# Nanobody mutations at a largely helical surface of Ync

The nanobody covers a largely helical surface of Ync, a protein from Pseudomonadota. Nonpolar and basic side chains line a helix near the start of the target chain, and the site extends onto a nearby loop. The structures and binding effects described here, however plausible, are computed and have not been measured.

Target sequence: MAFADVYKKQVALLLRVLPFVTDEECFALKGGTAINLFVRDMPRLSVDIDLTYVPVAPRAESLADIDAAMKRIVGKIEEKIPGAQVHETQKEGAIVKLVVRSQNVQIKIEVTPVLRGCVGVLAAC

Starting nanobody sequence: QVQLQESGGGLVQAGGSLRLSCAASGSISSDSLMGWYRQAPGKQRELVAVILDEYTNSADSVKGRFTISRDNAKNTVYLQMDSLRPEDTAVYYCNALDFGKGLAEYWGQGTQVTVSS

The predicted pose of the binder on its target:
Amino acid sequence: MAFADVYKKQVALLLRVLPFVTDEECFALKGGTAINLFVRDMPRLSVDIDLTYVPVAPRAESLADIDAAMKRIVGKIEEKIPGAQVHETQKEGAIVKLVVRSQNVQIKIEVTPVLRGCVGVLAAC
Amino acid sequence: QVQLQESGGGLVQAGGSLRLSCAASGSISSDSLMGWYRQAPGKQRELVAVILDEYTNSADSVKGRFTISRDNAKNTVYLQMDSLRPEDTAVYYCNALDFGKGLAEYWGQGTQVTVSS
């Protein structure tokens, strides 16, 4: 009973947040559609949205783009989800992780740093 | 006991539209996550769209073309499919996860959608 109510609230929060994430064209979801993975793994009490930064760009430019995209996501959450609390974690001056908490449930949004293979002639940077 | 029955599939030309319906019989609560999945020949079943209350989400491959909606008075979920492409050819399955019934899960039998080029 209590688990089903918490799980419904988590799915609702995910569905409210996910469009803000997917509107950011510089990000791609790791492992396919996040909602499908979350719904099929019903024992989970937390949701992680794992993102990859898609463009091929210099590291400083990539971090600036990530930071700007994450700030837009925060802005939409704060505007569209009254009472939501957002905690930001930065790496090298860019927001790389968000924890969104609402109604005693939370989701995490993370951009995993992309390894830039800028070693010799085998990599394009 | 809950049963899901899909309808509205068929053959359609590329660029055309279809509306799928999924009628739930029995006692399904309004506290249910409902959705559409599809499986093309030789491929894994994939999520197309889900709805819980007013909140929806769709797979990237169908965003802007497919719209999920729900009529709780009729216990029916719809998938409006516009701008259909041959790649949308699949068996479409209705799914429900009933939060009001201890996370009971139900699947329909599927309806064939075929999009000709």

Numbering is sequential along each chain and follows no antibody scheme. Mutations are always in the nanobody, whose three binding loops are CDR1, CDR2 and CDR3. Each candidate is built from the incumbent, the best design so far, and compared with it.

## 1. Positions 31 and 57

With D to Y at position 31 and N to I at position 57, the candidate is predicted to bind far more weakly than the incumbent. In CDR1, D31 forms a salt bridge with target K8, which tyrosine cannot reproduce. In CDR2, N57 only grazes target L15, L18 and I35. The candidate has no reliable placement on Ync, and neither mutation can be blamed alone.

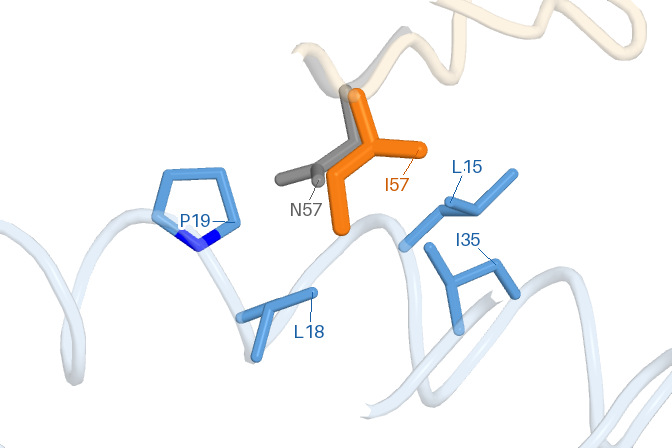
N to I at position 57, laid onto the incumbent's pose near target L15, L18, P19 and I35, with the old side chain gray, the new one orange and target residues blue. Dashes in these pictures mark polar contacts in a single prediction; the discussion ignores those that don't recur across predictions.

## 2. Positions 55 and 103

After Y to Q at position 55 and L to F at position 103, the modelled interface is much less stable. Y55 in CDR2 rests on target L15 and R16 and hydrogen bonds to R16, while L103 in CDR3 lies against target F3, A4 and Y7. Glutamine can hydrogen bond but offers no ring for packing. No dependable pose emerges to separate the two effects.

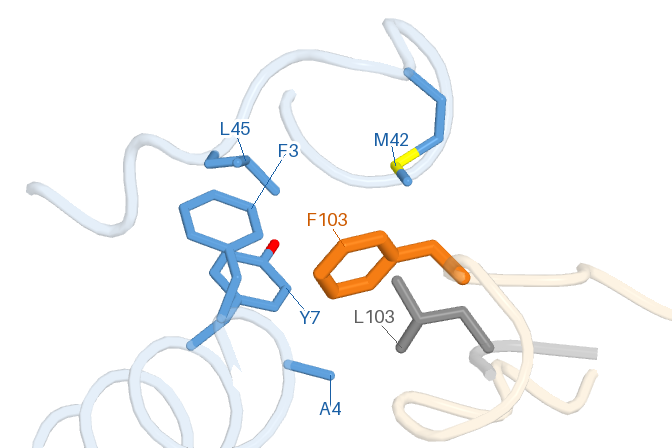
L to F at position 103, with target F3, A4, Y7 and M42.

## 3. Position 55

The candidate with Y to R at position 55 is expected to lose a great deal of affinity. Its binding mode is uncertain, but removing the ring that covers target L15 and R16 is a likely cause. Placing a positive charge beside target R16 may add to the cost.

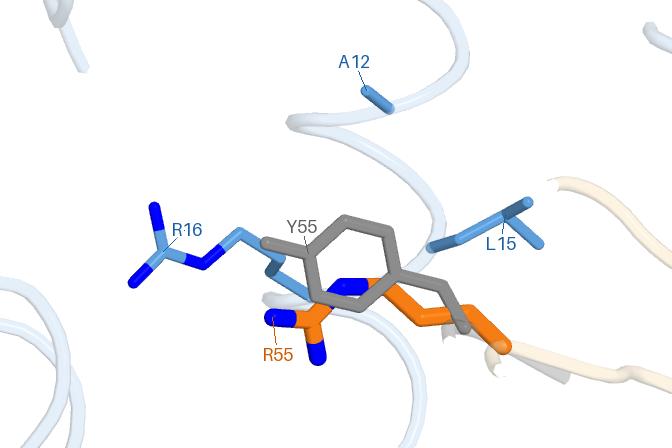
Y to R at position 55, with target A12, L15 and R16.

## 4. Positions 53 and 99

For predicted binding, D to Q at position 53 with F to L at position 99 is strongly detrimental. D53 in CDR2 makes only slight contact with target K8, whereas F99 in CDR3 sits against target Y7, K8 and V11. The pair removes both a negative charge near the lysine and an aromatic ring, and the resulting complex cannot be modelled with confidence.

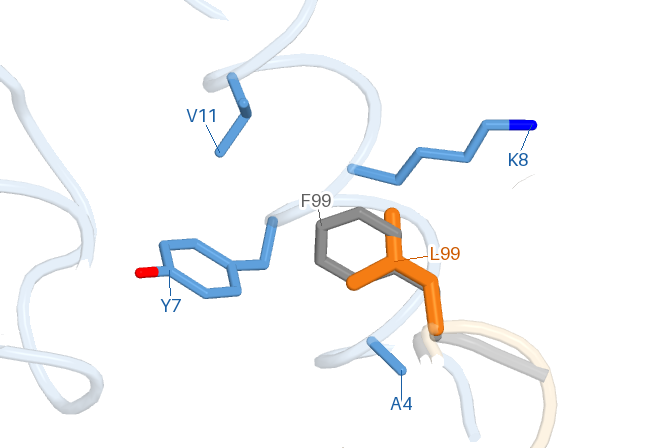
F to L at position 99, laid onto the incumbent's pose beside target Y7, K8 and V11.

## 5. Positions 55 and 103

Incorporating Y to E at position 55 and L to Y at position 103 reduces predicted affinity. Glutamate could in principle pair with target R16, and tyrosine adds a polar tip near target F3, A4 and Y7, but no trustworthy pose shows either. Neutral, positive and negative replacements for Y55 all appear in weaker candidates. This suggests that its ring matters, although only arginine is tested alone.

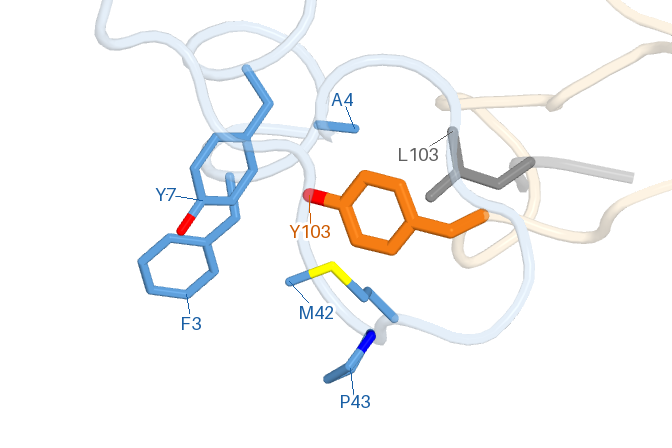
L to Y at position 103, with target F3, A4, Y7, M42 and P43.

## 6. Position 99

Set against the incumbent, the candidate with only F to L at position 99 is a far weaker binder in the prediction. This mutation is therefore sufficient for a loss like that of candidate 4, again with no clear pose. Leucine remains nonpolar, but probably cannot span target Y7, K8 and V11 as the broad, flat ring does.

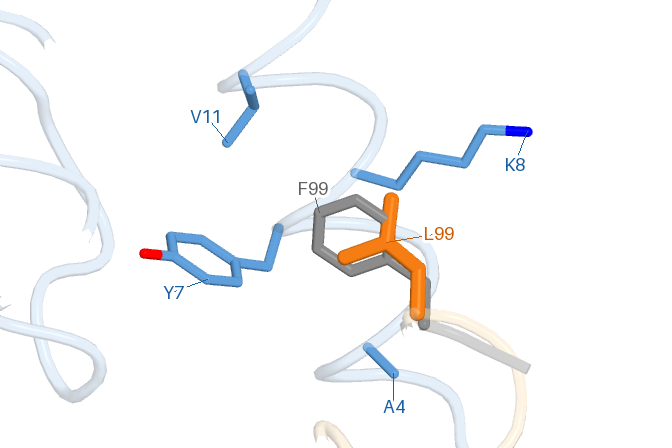
F to L at position 99, laid onto the incumbent's pose beside target A4, Y7, K8 and V11.

## 7. Positions 31 and 99

Combining D to Y at position 31 with F to L at position 99 gives a much less stable computed interface. Both original residues touch target K8, and the candidate finds no convincing placement. Leucine at 99 is already costly alone, so the result says little about Y31 except that it provides no rescue. The starting design remains the incumbent.

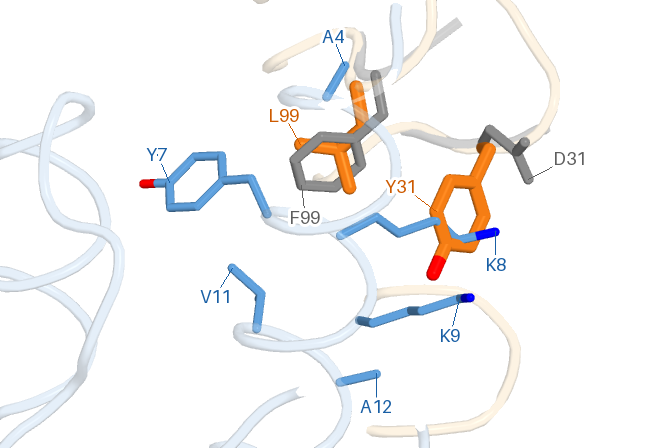
F to L at position 99 and D to Y at position 31, laid onto the incumbent's pose near target Y7, K8 and V11.

## 8. Position 57

The candidate with N to F at position 57 is expected to gain affinity. Asparagine only brushes the target, while phenylalanine packs against target L18, P19 and T22. Covering this mostly nonpolar patch plausibly outweighs the contacts lost elsewhere, between nanobody L47 and target N36 and between nanobody L103 and target A4. This candidate becomes the incumbent.

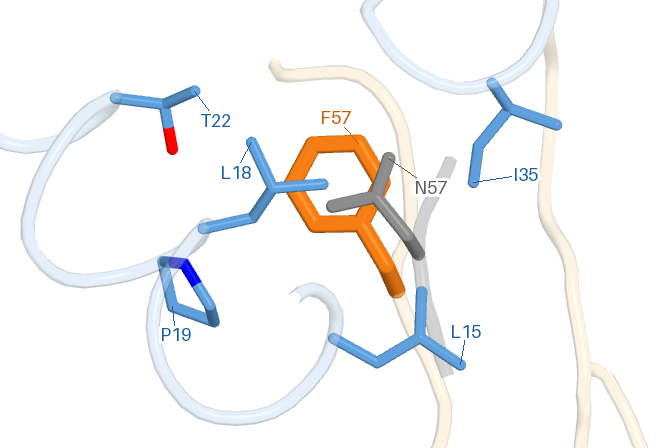
N to F at position 57, with target L18, P19 and T22.

## 9. Positions 31 and 103

Together, D to Y at position 31 and L to R at position 103 are about neutral for predicted binding. Y31 gives up the salt bridge with target K8, but packs on target A4, D5 and K8 and hydrogen bonds to D5. R103 trades packing on target Y7 for a hydrogen bond to the backbone of target R40.

The backbone of nanobody S30 also hydrogen bonds to target K8, and nanobody E105 regains a salt bridge with target R40 seen in the starting design. Gains and losses seem to balance, so D31 is replaceable in this setting. Neither mutation is kept.

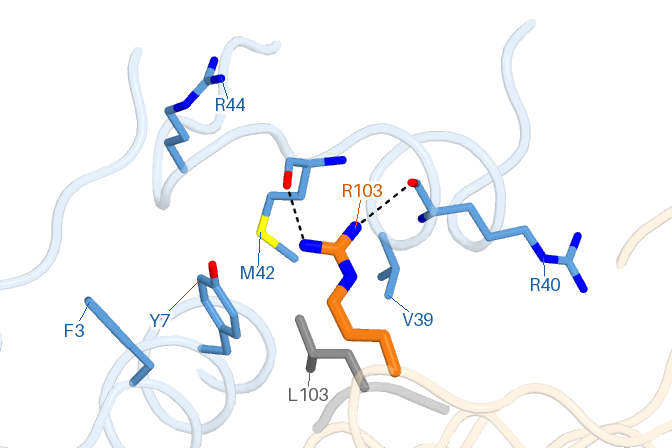
L to R at position 103, with target Y7, V39, R40 and M42.

## 10. Position 105

Introducing E to W at position 105 leaves predicted affinity essentially unchanged. In the incumbent, E105 of CDR3 only skims target V39. Tryptophan packs against target F38, and nanobody V50 gains contact with target L15. The contacts do not explain why this extra packing brings no benefit, and the incumbent stands.

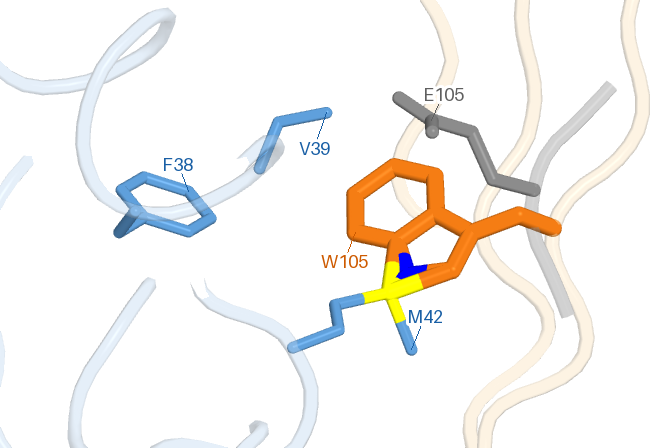
E to W at position 105, with target F38, V39 and M42.

## 11. Positions 97 and 105

With L to K at position 97 and E to W at position 105, the candidate is a stronger predicted binder than the incumbent. L97 in CDR3 has no persistent target contact, whereas K97 lies against target Y7, where its long chain and positive charge could suit the aromatic ring. W105 now packs on target V39, and nanobody L52 reaches target L15. Because tryptophan alone is neutral, the gain appears to need K97, either by itself or in cooperation with W105. Both mutations are carried forward.

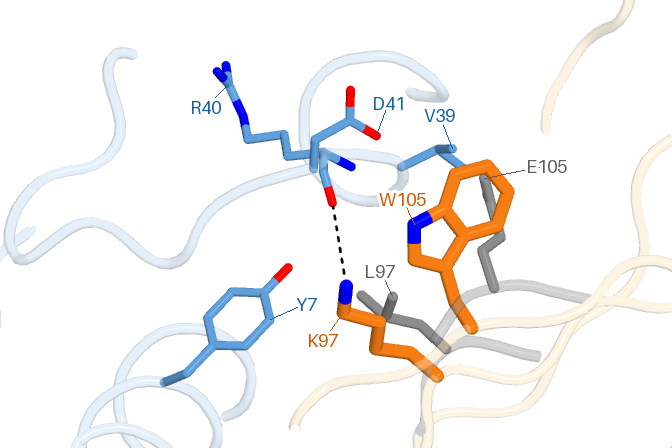
E to W at position 105 and L to K at position 97, with target Y7, V39 and R40.

## 12. Positions 100 and 103

After G to H at position 100 and L to F at position 103, the modelled interface is more stable. G100 in CDR3 makes no lasting contact, but histidine reaches target A4, as nanobody F99 now also does. Position 103 shifts from target A4, Y7 and P43 to target F3, M42 and P43, a nonpolar group suited to a ring. This comparison cannot divide the credit, and both mutations enter the incumbent.

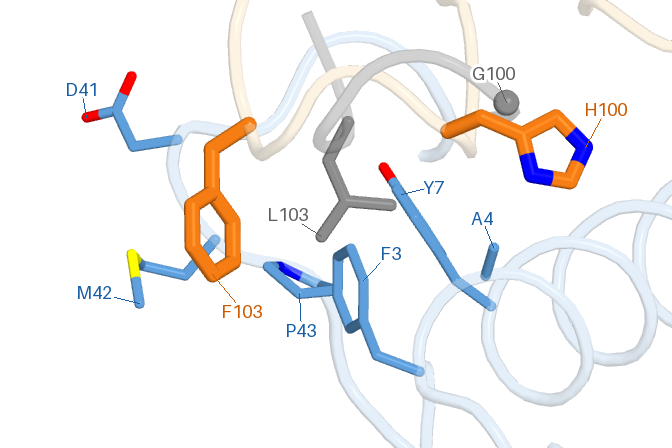
L to F at position 103 and G to H at position 100, with target F3, A4, M42 and P43.

## 13. Positions 33 and 57

The candidate with L to D at position 33 and F to L at position 57 is expected to lose much of its affinity. Aspartate puts a charge where L33 of CDR1 meets nonpolar target V11, and leucine removes the ring from target L18, P19 and T22. Either could be responsible, and the pose is too uncertain to decide. Both are discarded.

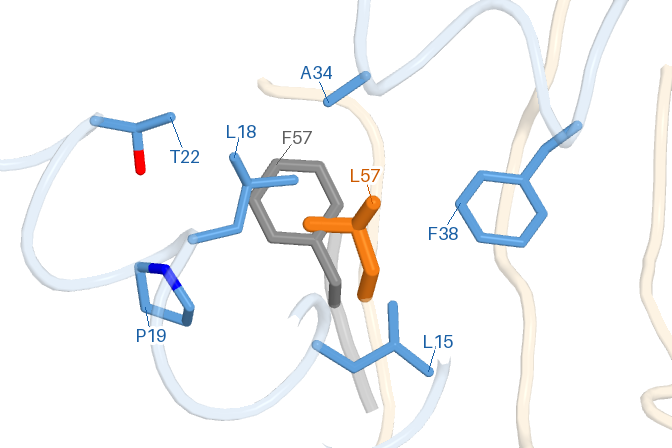
F to L at position 57, with target L18, P19 and T22.

## 14. Positions 97 and 103

Pairing K to I at position 97 with F to G at position 103 is detrimental to predicted binding. I97 still packs on target Y7, but G103 leaves target F3, M42 and P43 and scarcely reaches Y7. Nanobody R45, L47 and L52 also lose contacts with target I35, T33 and L15, respectively. The missing side chain at 103 is a plausible cause, though the lost charge at 97 may contribute. The incumbent is retained.

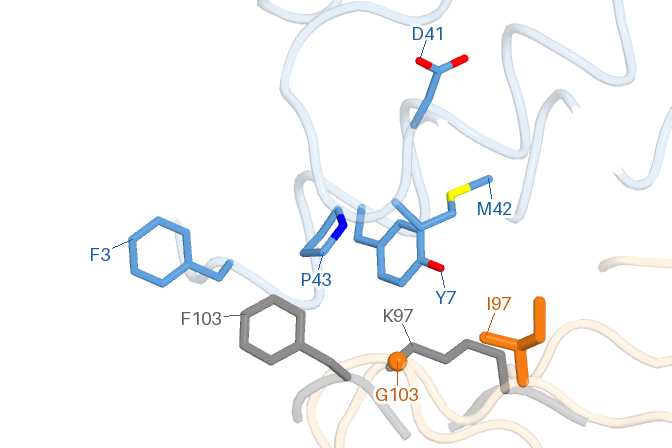
F to G at position 103 and K to I at position 97, with target F3, Y7, M42 and P43.

## 15. Position 103

Incorporating F to L at position 103 does not appreciably alter predicted affinity. Leucine keeps contact with target P43 but loses target F3 and M42, while framework residue E46 gains contact with target T33. The ring thus seems dispensable, which points indirectly to H100 as the main source of the gain in candidate 12. The incumbent keeps F103.

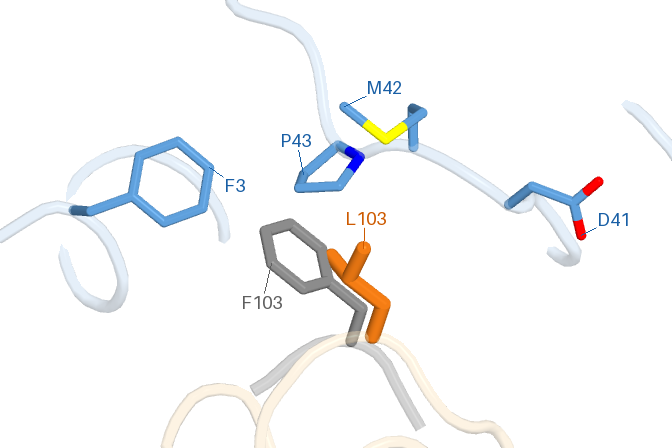
F to L at position 103, with target F3, M42 and P43.

## 16. Position 53

The candidate with D to E at position 53 is predicted to bind about as well as the incumbent. D53 now forms a salt bridge with target K8, and the longer glutamate preserves it while adding some packing on the lysine. Either acid appears to serve, and D53 is retained.

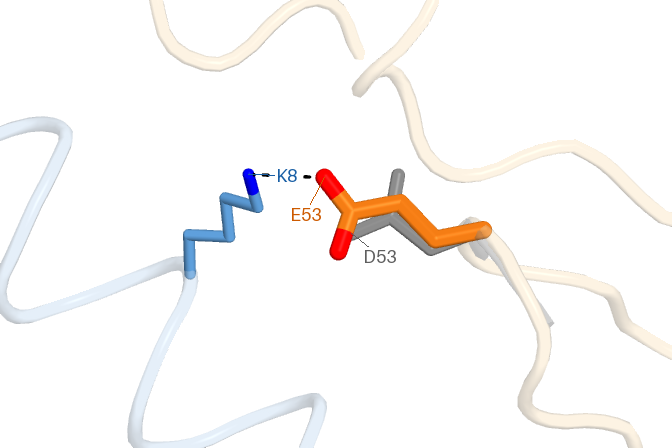
D to E at position 53, with target K8.

## The final design and what Ync favors

The best design is candidate 12, which carries F57, K97, H100, F103 and W105. It has a confidently modelled interface and is predicted to bind far better than the starting nanobody.

Final nanobody sequence: QVQLQESGGGLVQAGGSLRLSCAASGSISSDSLMGWYRQAPGKQRELVAVILDEYTFSADSVKGRFTISRDNAKNTVYLQMDSLRPEDTAVYYCNAKDFHKGFAWYWGQGTQVTVSS

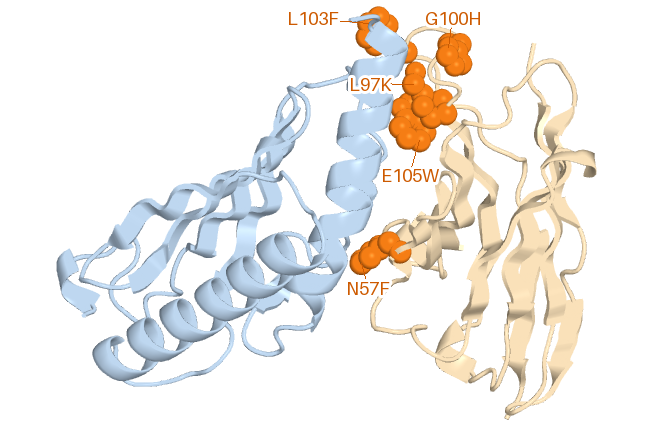
The whole final complex, with the target pale blue, the nanobody pale orange and side chains that differ from the start as orange spheres.

The predictions favor aromatic side chains along the target's first helix. The clearest cases, each supported by a single mutation, are nanobody F99 on target Y7, K8 and V11, Y55 on target L15 and R16, and F57 on target L18, P19 and T22. Nanobody L33 and L52 add nonpolar packing around target V11, while acids at 31 and 53 pair with target K8.

In CDR3, the predictions favor K97 against target Y7, accompanied by W105 near target F38 and V39, and probably H100 against target A4. Position 103 accepts either phenylalanine or leucine beside target P43. The unmutated framework residues Y37, R45, L47 and W107 extend the interface across target T33 to V39.

The changes most clearly to avoid are leucine at 99 and arginine at 55. Other polar replacements at 55, aspartate at 33, aliphatic residues at 57, isoleucine at 97 and glycine at 103 also warrant caution, although each appears only alongside another mutation in a weaker predicted binder.